Side-chain changes in a minibinder against a DUF1569 protein

The target is a DUF1569 domain-containing protein from the Bacteroidota/Chlorobiota group of bacteria, and the sequence used here may be a single domain of it. The site is a largely hydrophobic helical stretch, flanked by basic residues and neighboring loops. The binder is a helical minibinder of 74 residues. All structures are modeled, so every effect on binding is a prediction and not a measurement.

Target sequence: MSGGATGFFHYHFSDRNNAKRVLNFSNLQEALNELDKIEKAAELQIAGDWSLYQNLIHCTQSIEFSLLGYPENKPKLFQNTIGKLVFHKFEGQGYMRHNRNEPIPKAPEIIKNGDIKEAFTKLRKTISDFEKFQGNLAPHFAYGVLTKAEYTKAHAFHLADHFSAMDYKI

Starting binder sequence: MTREEEHRRAARAFLREVERARSPEAEGRAAVRLLRKVMEIEGDDSPETRADLREFLRVYIDDERLVDRFMALL

The predicted pose of the binder on its target:
């Protein structure tokens, strides 16, 4: 009879966010490597309501806002308690799970289908811009103020979660 | 005590409880205590706020039936 303390949390595992695979990134280079594979893939399958284009542009927006400022932030108290607790949990486990088809609050709407080649190019450039950036990063809309190292993890986790909804055969 | 101090105290208490939890139900009860305190401090029970609290529960609890039960306690 199972139910001992050792297996308790792992026994209750489920894939609530409809991911097609398990994907974990420790850094943004791993995300770039996976992005290359996705772009070259044949027969890409994507879970959820968002197209490939929408996923790529949403990820781009998230990273751009870390440089420029988010359009709307959660209240400071949310950021300093709920937000930090969530980030702490993700940091400890090495990945996140979230509602992947929820837009960033007040972000520009994203058309369903646009120029895919341009979208891949833009996401790569945006990741590069973030990595090279040496100034003051804007507070994350949910987590609040993060260091560059913490933001790198946050972006890596977010990219991994979106890419985990995508599967392909090579 | 300021609202910020109340939030920090509640967050620290939650972290201690979760570290000692031995079941998803115990983690969920710890989360409910935290989230009730957050709602009390902010005075906010809007649908938008409740959606955010549900996502917080999902960070710790994989079982949707358990999430539903805990949301009902808020």
């Amino acid at each position: 009879m199972s139910g001992g303390a050792t297996g308790f949390f792992h026994y209750h595992f489920s894939d609530r966010n409809n991911a097609k695979r398990v994907l974990n990134f420790s850094n943004l280079q791993e995300a770039l490597n996976e992005l290359d594979k996705i772009e070259k893939a044949a027969e890409l399958q994507i879970a959820g309501d968002w197209s490939l284009y929408q996923n790529l542009i949403h990820c781009t927006q998230s990273i751009e806002f870390s440089l420029l400022g988010y359009p709307e932030n959660k209240p400071k108290l949310f950021q300093n308690t709920i937000g930090k607790l969530v980030f702490h949990k993700f940091e400890g486990q090495g990945y996140m799970r979230h509602n992947r088809n929820e837009p960033i609050p007040k972000a520009p709407e994203i058309i369903k289908n646009g120029d895919i080649k341009e979208a891949f190019t833009k996401l790569r450039k945006t990741i590069s811009d973030f990595e090279k950036f040496q100034g003051n990063l804007a507070p994350h809309f949910a987590y609040g103020v993060l260091t560059k190292a913490e933001y790198t993890k946050a972006h890596a986790f977010h990219l991994a979660d979106h890419f985990s909804a995508m599967d392909y055969k090579i | 005590m300021t609202r910020e101090e109340e939030h920090r105290r509640a967050a620290r208490a939650f972290l201690r409880e979760v570290e000692r939890a031995r079941s998803p139900e115990a983690e969920g009860r710890a989360a409910v205590r935290l989230l009730r305190k957050v709602m009390e401090i902010e005075g906010d029970d809007s649908p938008e706020t409740r959606a955010d609290l549900r996502e917080f529960l999902r960070v710790y609890i994989d079982d949707e039936r358990l999430v539903d039960r805990f949301m009902a306690l808020l």

In the starting design, binder helix 1 lies along target L77, T81 and L85, and E42 in helix 2 also meets target L77. Binder helix 3 runs from target K74 and F78, across I82, L85 and V86, to K89 and F90, and also reaches target R16. Each variant makes its changes in the binder and is compared with the running best, which is initially the starting design.

Variant 1. F56N is computed to be strongly unfavorable. F56, in binder helix 3, rests against target I82, L85 and V86, and with asparagine in its place the model finds no reliable binding arrangement. A small polar amide probably cannot replace the broad nonpolar surface that the ring presents to these aliphatic side chains. The starting design is retained.

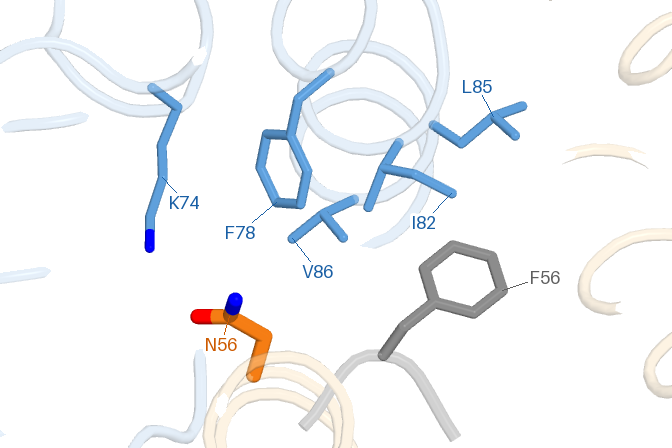
F56N overlaid on the earlier pose near target I82, L85 and V86, with the old side chain in gray, the new one in orange and target residues in blue. The close-ups each come from a single predicted structure, whose polar contacts are dashed; the text goes by what most predictions agree on, which may be fewer bonds.

Variant 2. With I61Q and E64Y together, computed binding goes down sharply. Neither I61, in the loop after binder helix 3, nor E64, in helix 4, has a consistent contact with the target, yet the variant cannot be placed with confidence. The contacts do not explain this. An effect on the binder's own fold is possible, but neither change can be singled out, and both are dropped.

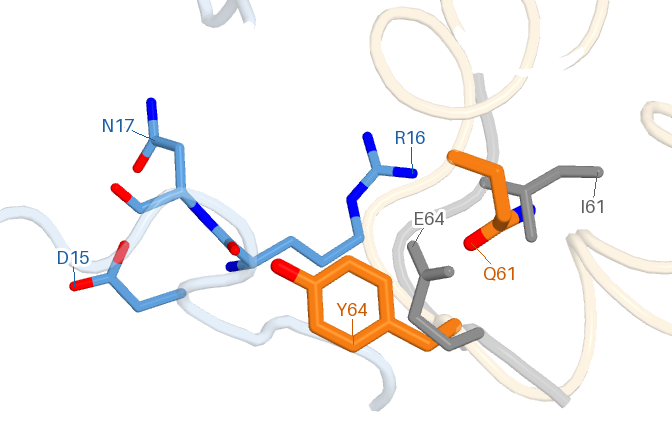
I61Q and E64Y overlaid on the earlier pose, with target D15, R16 and N17.

Variant 3. H7S and A11R, both in helix 1, leave computed binding about the same. H7 lies against target L77 and T81 and hydrogen bonds to T81, whereas the serine touches target N80. A11 meets only target L85, while the arginine extends over T81, K84 and L85 and hydrogen bonds to the N80 backbone. The binder shifts, bringing its L15, L35 and I41 against target H88, I82 and L77, respectively. These added contacts bring no net predicted gain, and the pair is not kept.

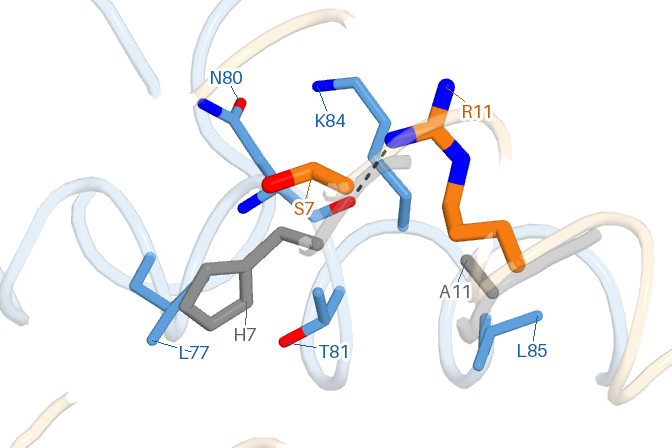
A11R and H7S with target L77, N80, T81, K84 and L85, the old binder overlaid on the new pose.

Variant 4. For E27D, the predicted effect is essentially neutral. The change shortens an acidic side chain in helix 2, and neither form holds a contact with the target. The binder moves somewhat and its E64 meets target F13, with no evident benefit. The running best is unchanged.

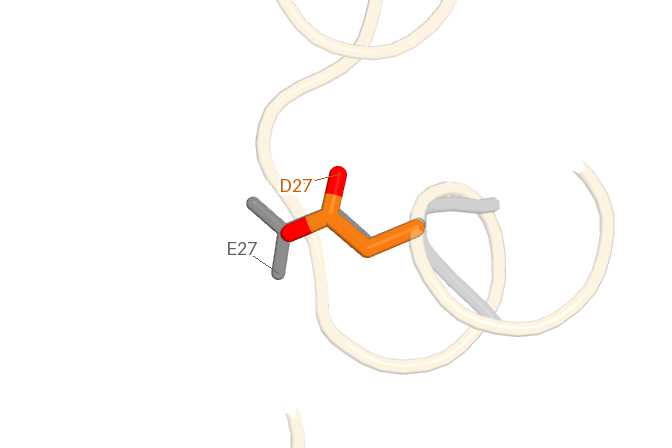
E27D with the old binder overlaid on the new pose and no target residue near enough to be drawn.

Variant 5. V59W has a strongly negative predicted effect. V59, in helix 3, sits against target V86, K89 and F90, and the tryptophan variant has no dependable modeled pose. The indole is probably too bulky for a space that suits a compact, branched side chain. Valine stays.

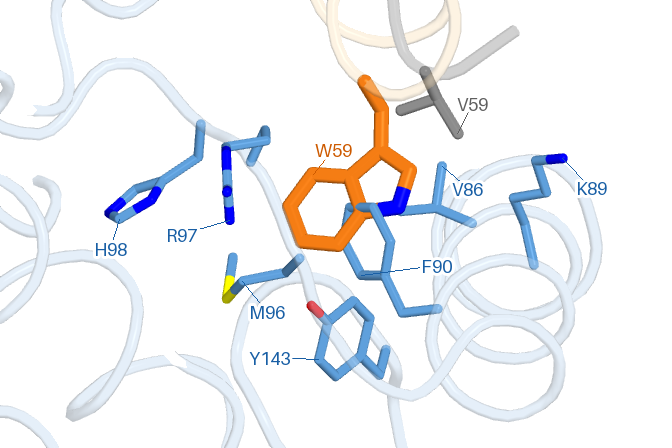
V59W overlaid on the earlier pose, with target V86, K89, F90 and the M96 to H98 segment.

Variant 6. The combination of A11G and L34W is computed to be very unfavorable. A11 in helix 1 contacts target L85, and L34 in helix 2 only grazes target I82 and L85. After the changes, the position of the binder is uncertain. Glycine may weaken the helix and tryptophan may crowd the interface, but their effects cannot be separated. Neither is adopted.

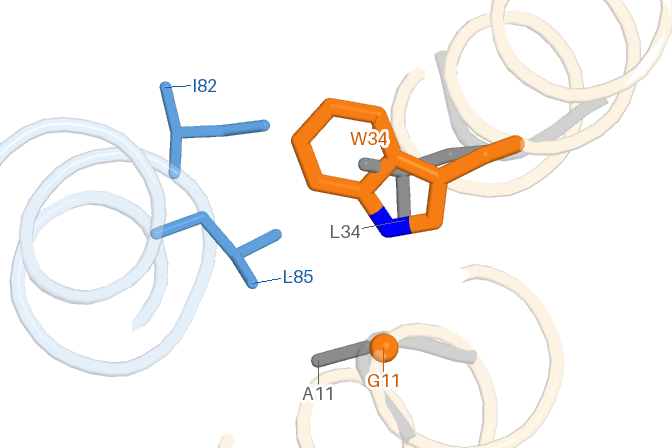
L34W and A11G overlaid on the earlier pose, with target I82 and L85.

Variant 7. With H7S alone, computed binding goes up. The serine gives up the histidine's hydrogen bond to target T81 and only brushes L77 and T81. The binder shifts, however, and L35 and I41 in its helix 2 now reach target I82 and L77, respectively. Removing the ring may let these hydrophobic surfaces settle together. The result also suggests that A11R cancels this benefit in variant 3. H7S is carried forward in the new running best.

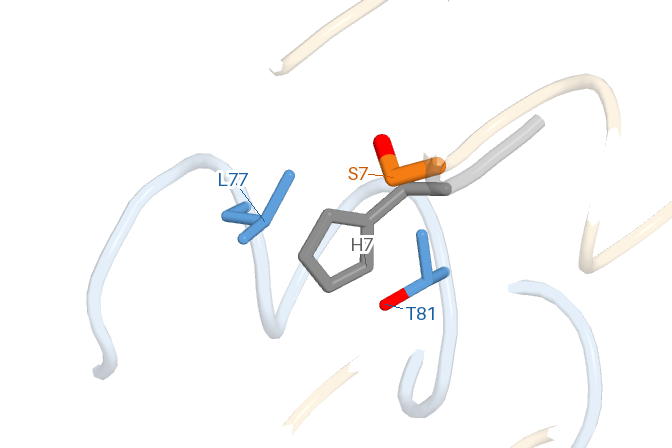
H7S with target L77 and T81.

Variant 8. V59F lowers computed binding by a wide margin. The binder adopts a different pose, in which position 59 leaves target V86, K89 and F90 for H98, I104 and F141 and forms a backbone-to-backbone hydrogen bond with target N99. As with tryptophan, an aromatic ring seems to fit poorly where the valine sits. The change is discarded.

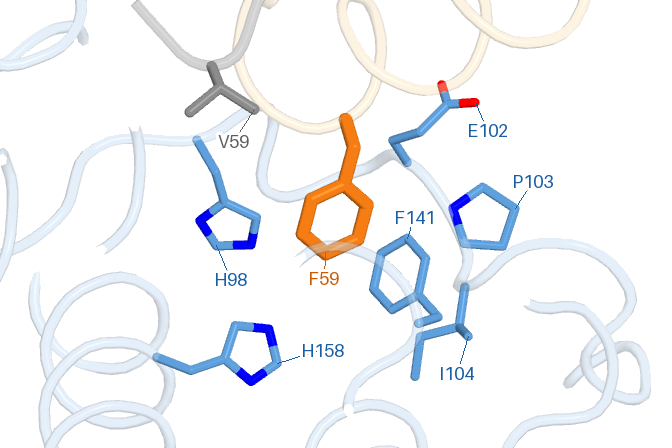
V59F with target H98, I104 and F141, the old binder overlaid on the new pose.

Variant 9. The predicted effect of A11M is strongly negative. The methionine keeps the alanine's contact with target L85 and adds T81. The binder shifts, and its Y60 gains a contact with target F9 and a hydrogen bond to the L85 backbone. These contacts do not account for the loss. A longer side chain may disturb the seating of helix 1, although arginine appears less costly in variant 3, so length alone is an incomplete explanation. Alanine is retained.

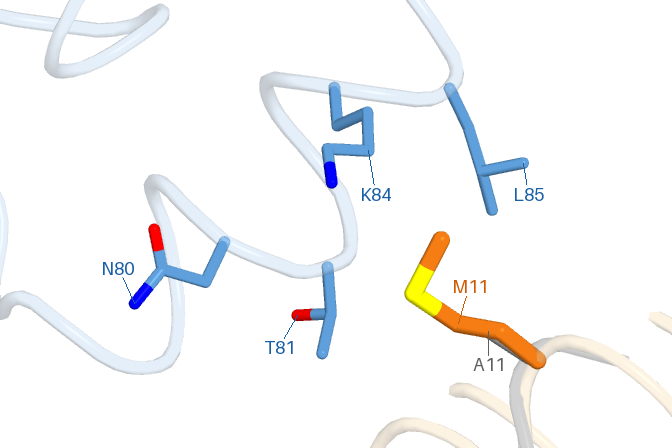
A11M with target N80, T81, K84 and L85, the old binder overlaid on the new pose.

Variant 10. D52E is computed to be highly unfavorable. D52, in helix 3, forms a salt bridge with target K74 and lies against target F78. Glutamate preserves both interactions and also rests on K74, while the binder shifts and its V38 meets target T81. The contacts offer no clear cause, though the extra methylene may make the salt bridge harder to form with the helix well seated. Aspartate stays.

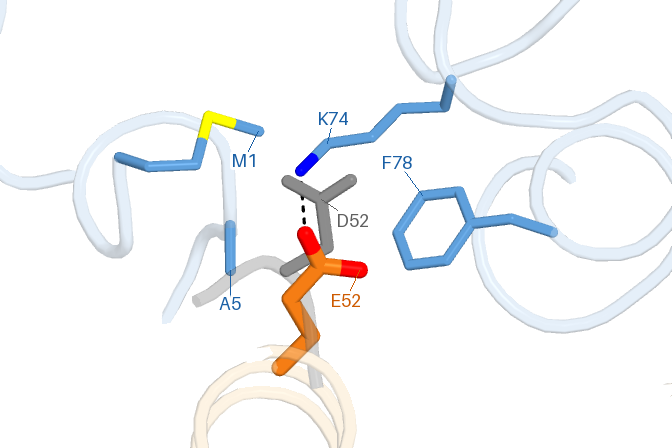
D52E with target K74 and F78, along with M1 and A5.

Variant 11. On making Y60R, computed binding goes down steeply. Y60, in helix 3, lies against target K89, and the arginine variant yields no trustworthy pose. An aromatic ring can cover the aliphatic part of a lysine, whereas arginine would put a positive charge beside it, which is a plausible source of the loss. The running best keeps its tyrosine.

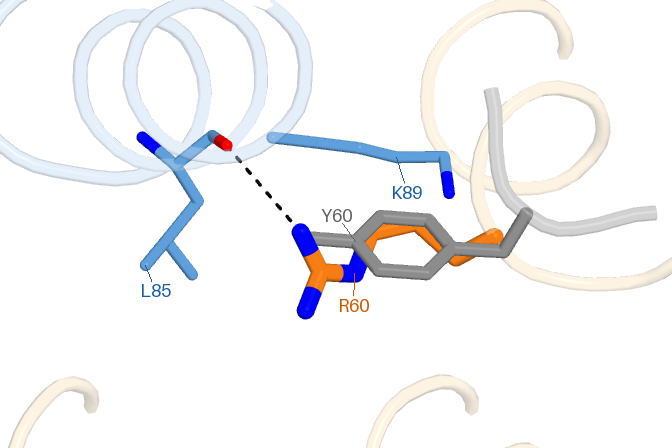
Y60R with target L85 and K89.

Variant 12. E55Y is computed to be favorable. E55, in helix 3, makes only marginal contact with target N99, while the tyrosine lies against target V86 and H98. The binder shifts, and its L15, L34 and V38 gain contacts with target H88, L85 and L77, respectively. The ring probably fills space between the target helix and the adjacent loop that the glutamate leaves unused. The design with H7S and E55Y becomes the running best.

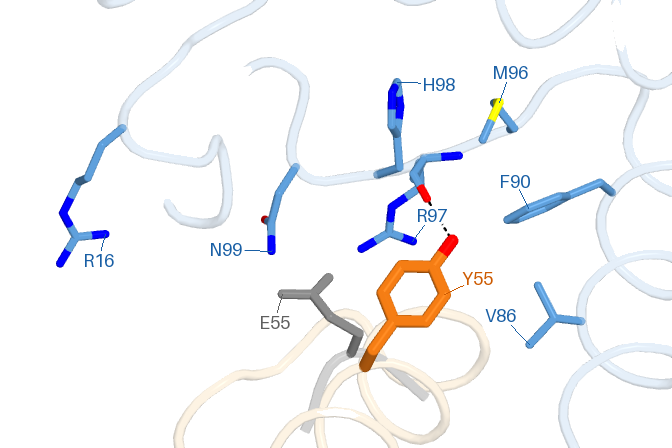
E55Y with target V86, F90 and the M96 to N99 segment.

Variant 13. For V18I with D52A, the predicted effect is negative. Position 18, in helix 1, has no lasting target contact in either form. Alanine at 52 still touches target F78 but cannot form the salt bridge with K74. Binder V38 also loses target L77, and binder Y60 loses the hydrogen bond it makes to the target L85 backbone in the running best. The missing salt bridge is the likelier cause, but V18I may contribute. Both changes are set aside.

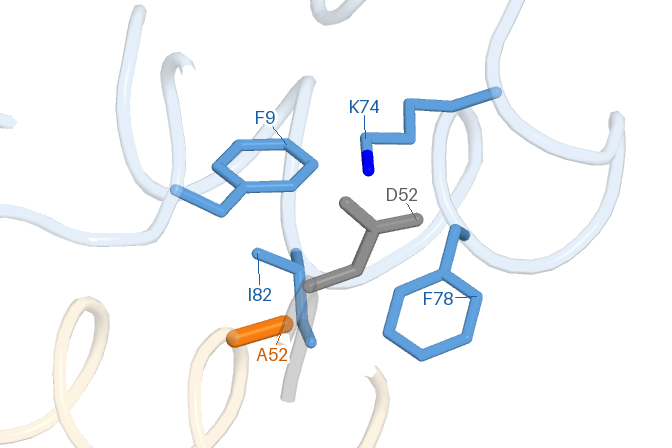
D52A with target F9, K74, F78 and I82.

Variant 14. L34F and V59Y together produce a large drop in computed binding. Phenylalanine at 34 adds target T81 to the leucine's contact with L85. Tyrosine at 59 keeps target V86, K89 and F90, adds Y11, and hydrogen bonds through its backbone to K89 and also to the R97 backbone. The binder shifts, however, and loses interactions present in the running best: the R58 backbone hydrogen bond and the D62 salt bridge to target R97, and the Y60 hydrogen bond to target L85. Local gains seem to come at the expense of neighboring residues, and the pair is not kept.

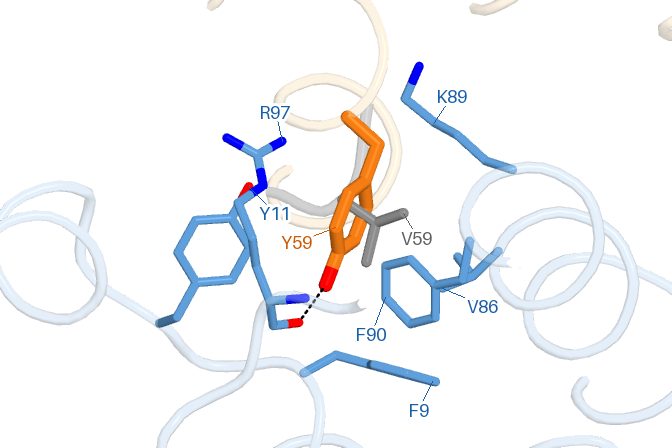
V59Y with target Y11, V86, K89, F90 and R97.

Variant 15. L34F by itself makes little difference to computed binding. The ring again meets target T81 and L85. In exchange, binder L15 loses target H88, binder V38 loses target L77, and binder Y60 loses its hydrogen bond to the target L85 backbone. This even trade points to V59Y as the main liability in variant 14, in line with the other aromatic residues tried at 59. Leucine remains at 34.

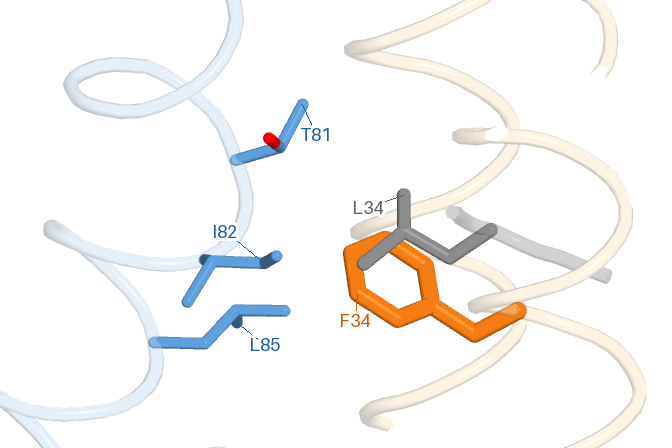
L34F with target T81, I82 and L85.

Variant 16. The predicted effect of S7E with D62S is close to neutral. S7 only skims target L77, N80 and T81, whereas glutamate makes fuller contact with them and hydrogen bonds to N80. In the loop after helix 3, serine at 62 gives up the salt bridge with target R97 and finds no replacement. A gain may offset a loss, or both changes may matter little. The running best stands.

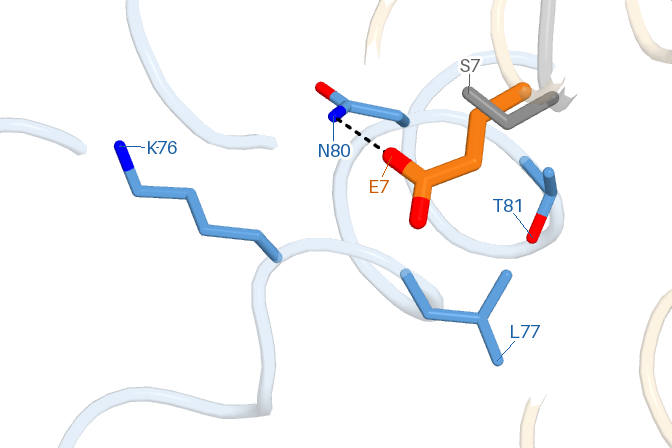
S7E with target K76, L77, N80 and T81.

Variant 17. With E42L and R58E, computed binding goes up. In helix 2, leucine at 42 keeps the glutamate's contact with target L77 and adds P75, a nonpolar pairing that should suit it. In helix 3, position 58 trades its backbone hydrogen bond to target R97 for contacts with target Y11, H12 and F13. The binder shifts so that its R3, V38 and Y55 meet target L77, I82 and F9, respectively. Binder V38 leaves target L77, binder V59 leaves target V86, and the salt bridge from binder D62 to target R97 is lost. Better coverage of P75 and of the target's aromatic N-terminal segment may outweigh these losses, though neither change is tested alone. Both are carried forward.

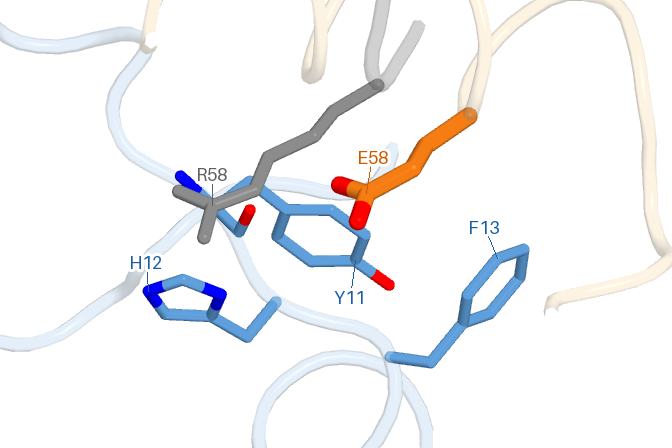
R58E with target Y11, H12 and F13.

The best design overall is variant 17, which carries H7S, E42L, E55Y and R58E. Its computed binding is far better than that of the starting design, and its interface is modeled with confidence.

Final binder sequence: MTREEESRRAARAFLREVERARSPEAEGRAAVRLLRKVMEILGDDSPETRADLRYFLEVYIDDERLVDRFMALL

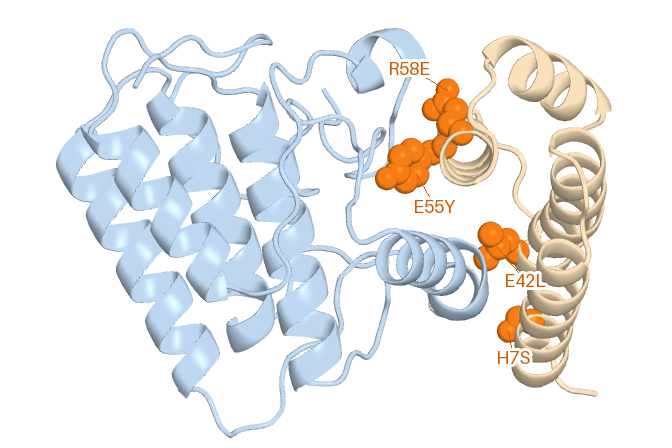
The whole final complex, with the target in pale blue, the binder in pale orange and the side chains that differ from the start as orange spheres.

The predictions favor a binder that covers the target's hydrophobic helix with closely fitted nonpolar side chains. Binder F56 lies on target I82, L85 and V86, while binder A11, F14, L15 and L34 surround L85. Binder L35 and V38 cover target I82, and binder I41 and L42 cover target L77. Helix 3 does best with an aromatic residue at 56, a compact valine at 59 against target K89 and F90, and tyrosines at 55 and 60. In the final model, Y55 meets target F9, Y11 and V86 and hydrogen bonds to the R97 backbone, while Y60 rests on target K89 and hydrogen bonds to the L85 backbone.

At the edges, the predictions favor a short acidic residue at 52 for target K74, serine over histidine at 7, and L42 together with E58, the latter lying along target Y11 to F13. They disfavor asparagine at 56, aromatic rings at 59, arginine at 60, methionine at 11 and glutamate at 52. The pairs I61Q with E64Y and A11G with L34W are also best avoided. Added contacts alone are a poor guide here, since several variants gain them while computed binding stays level or falls.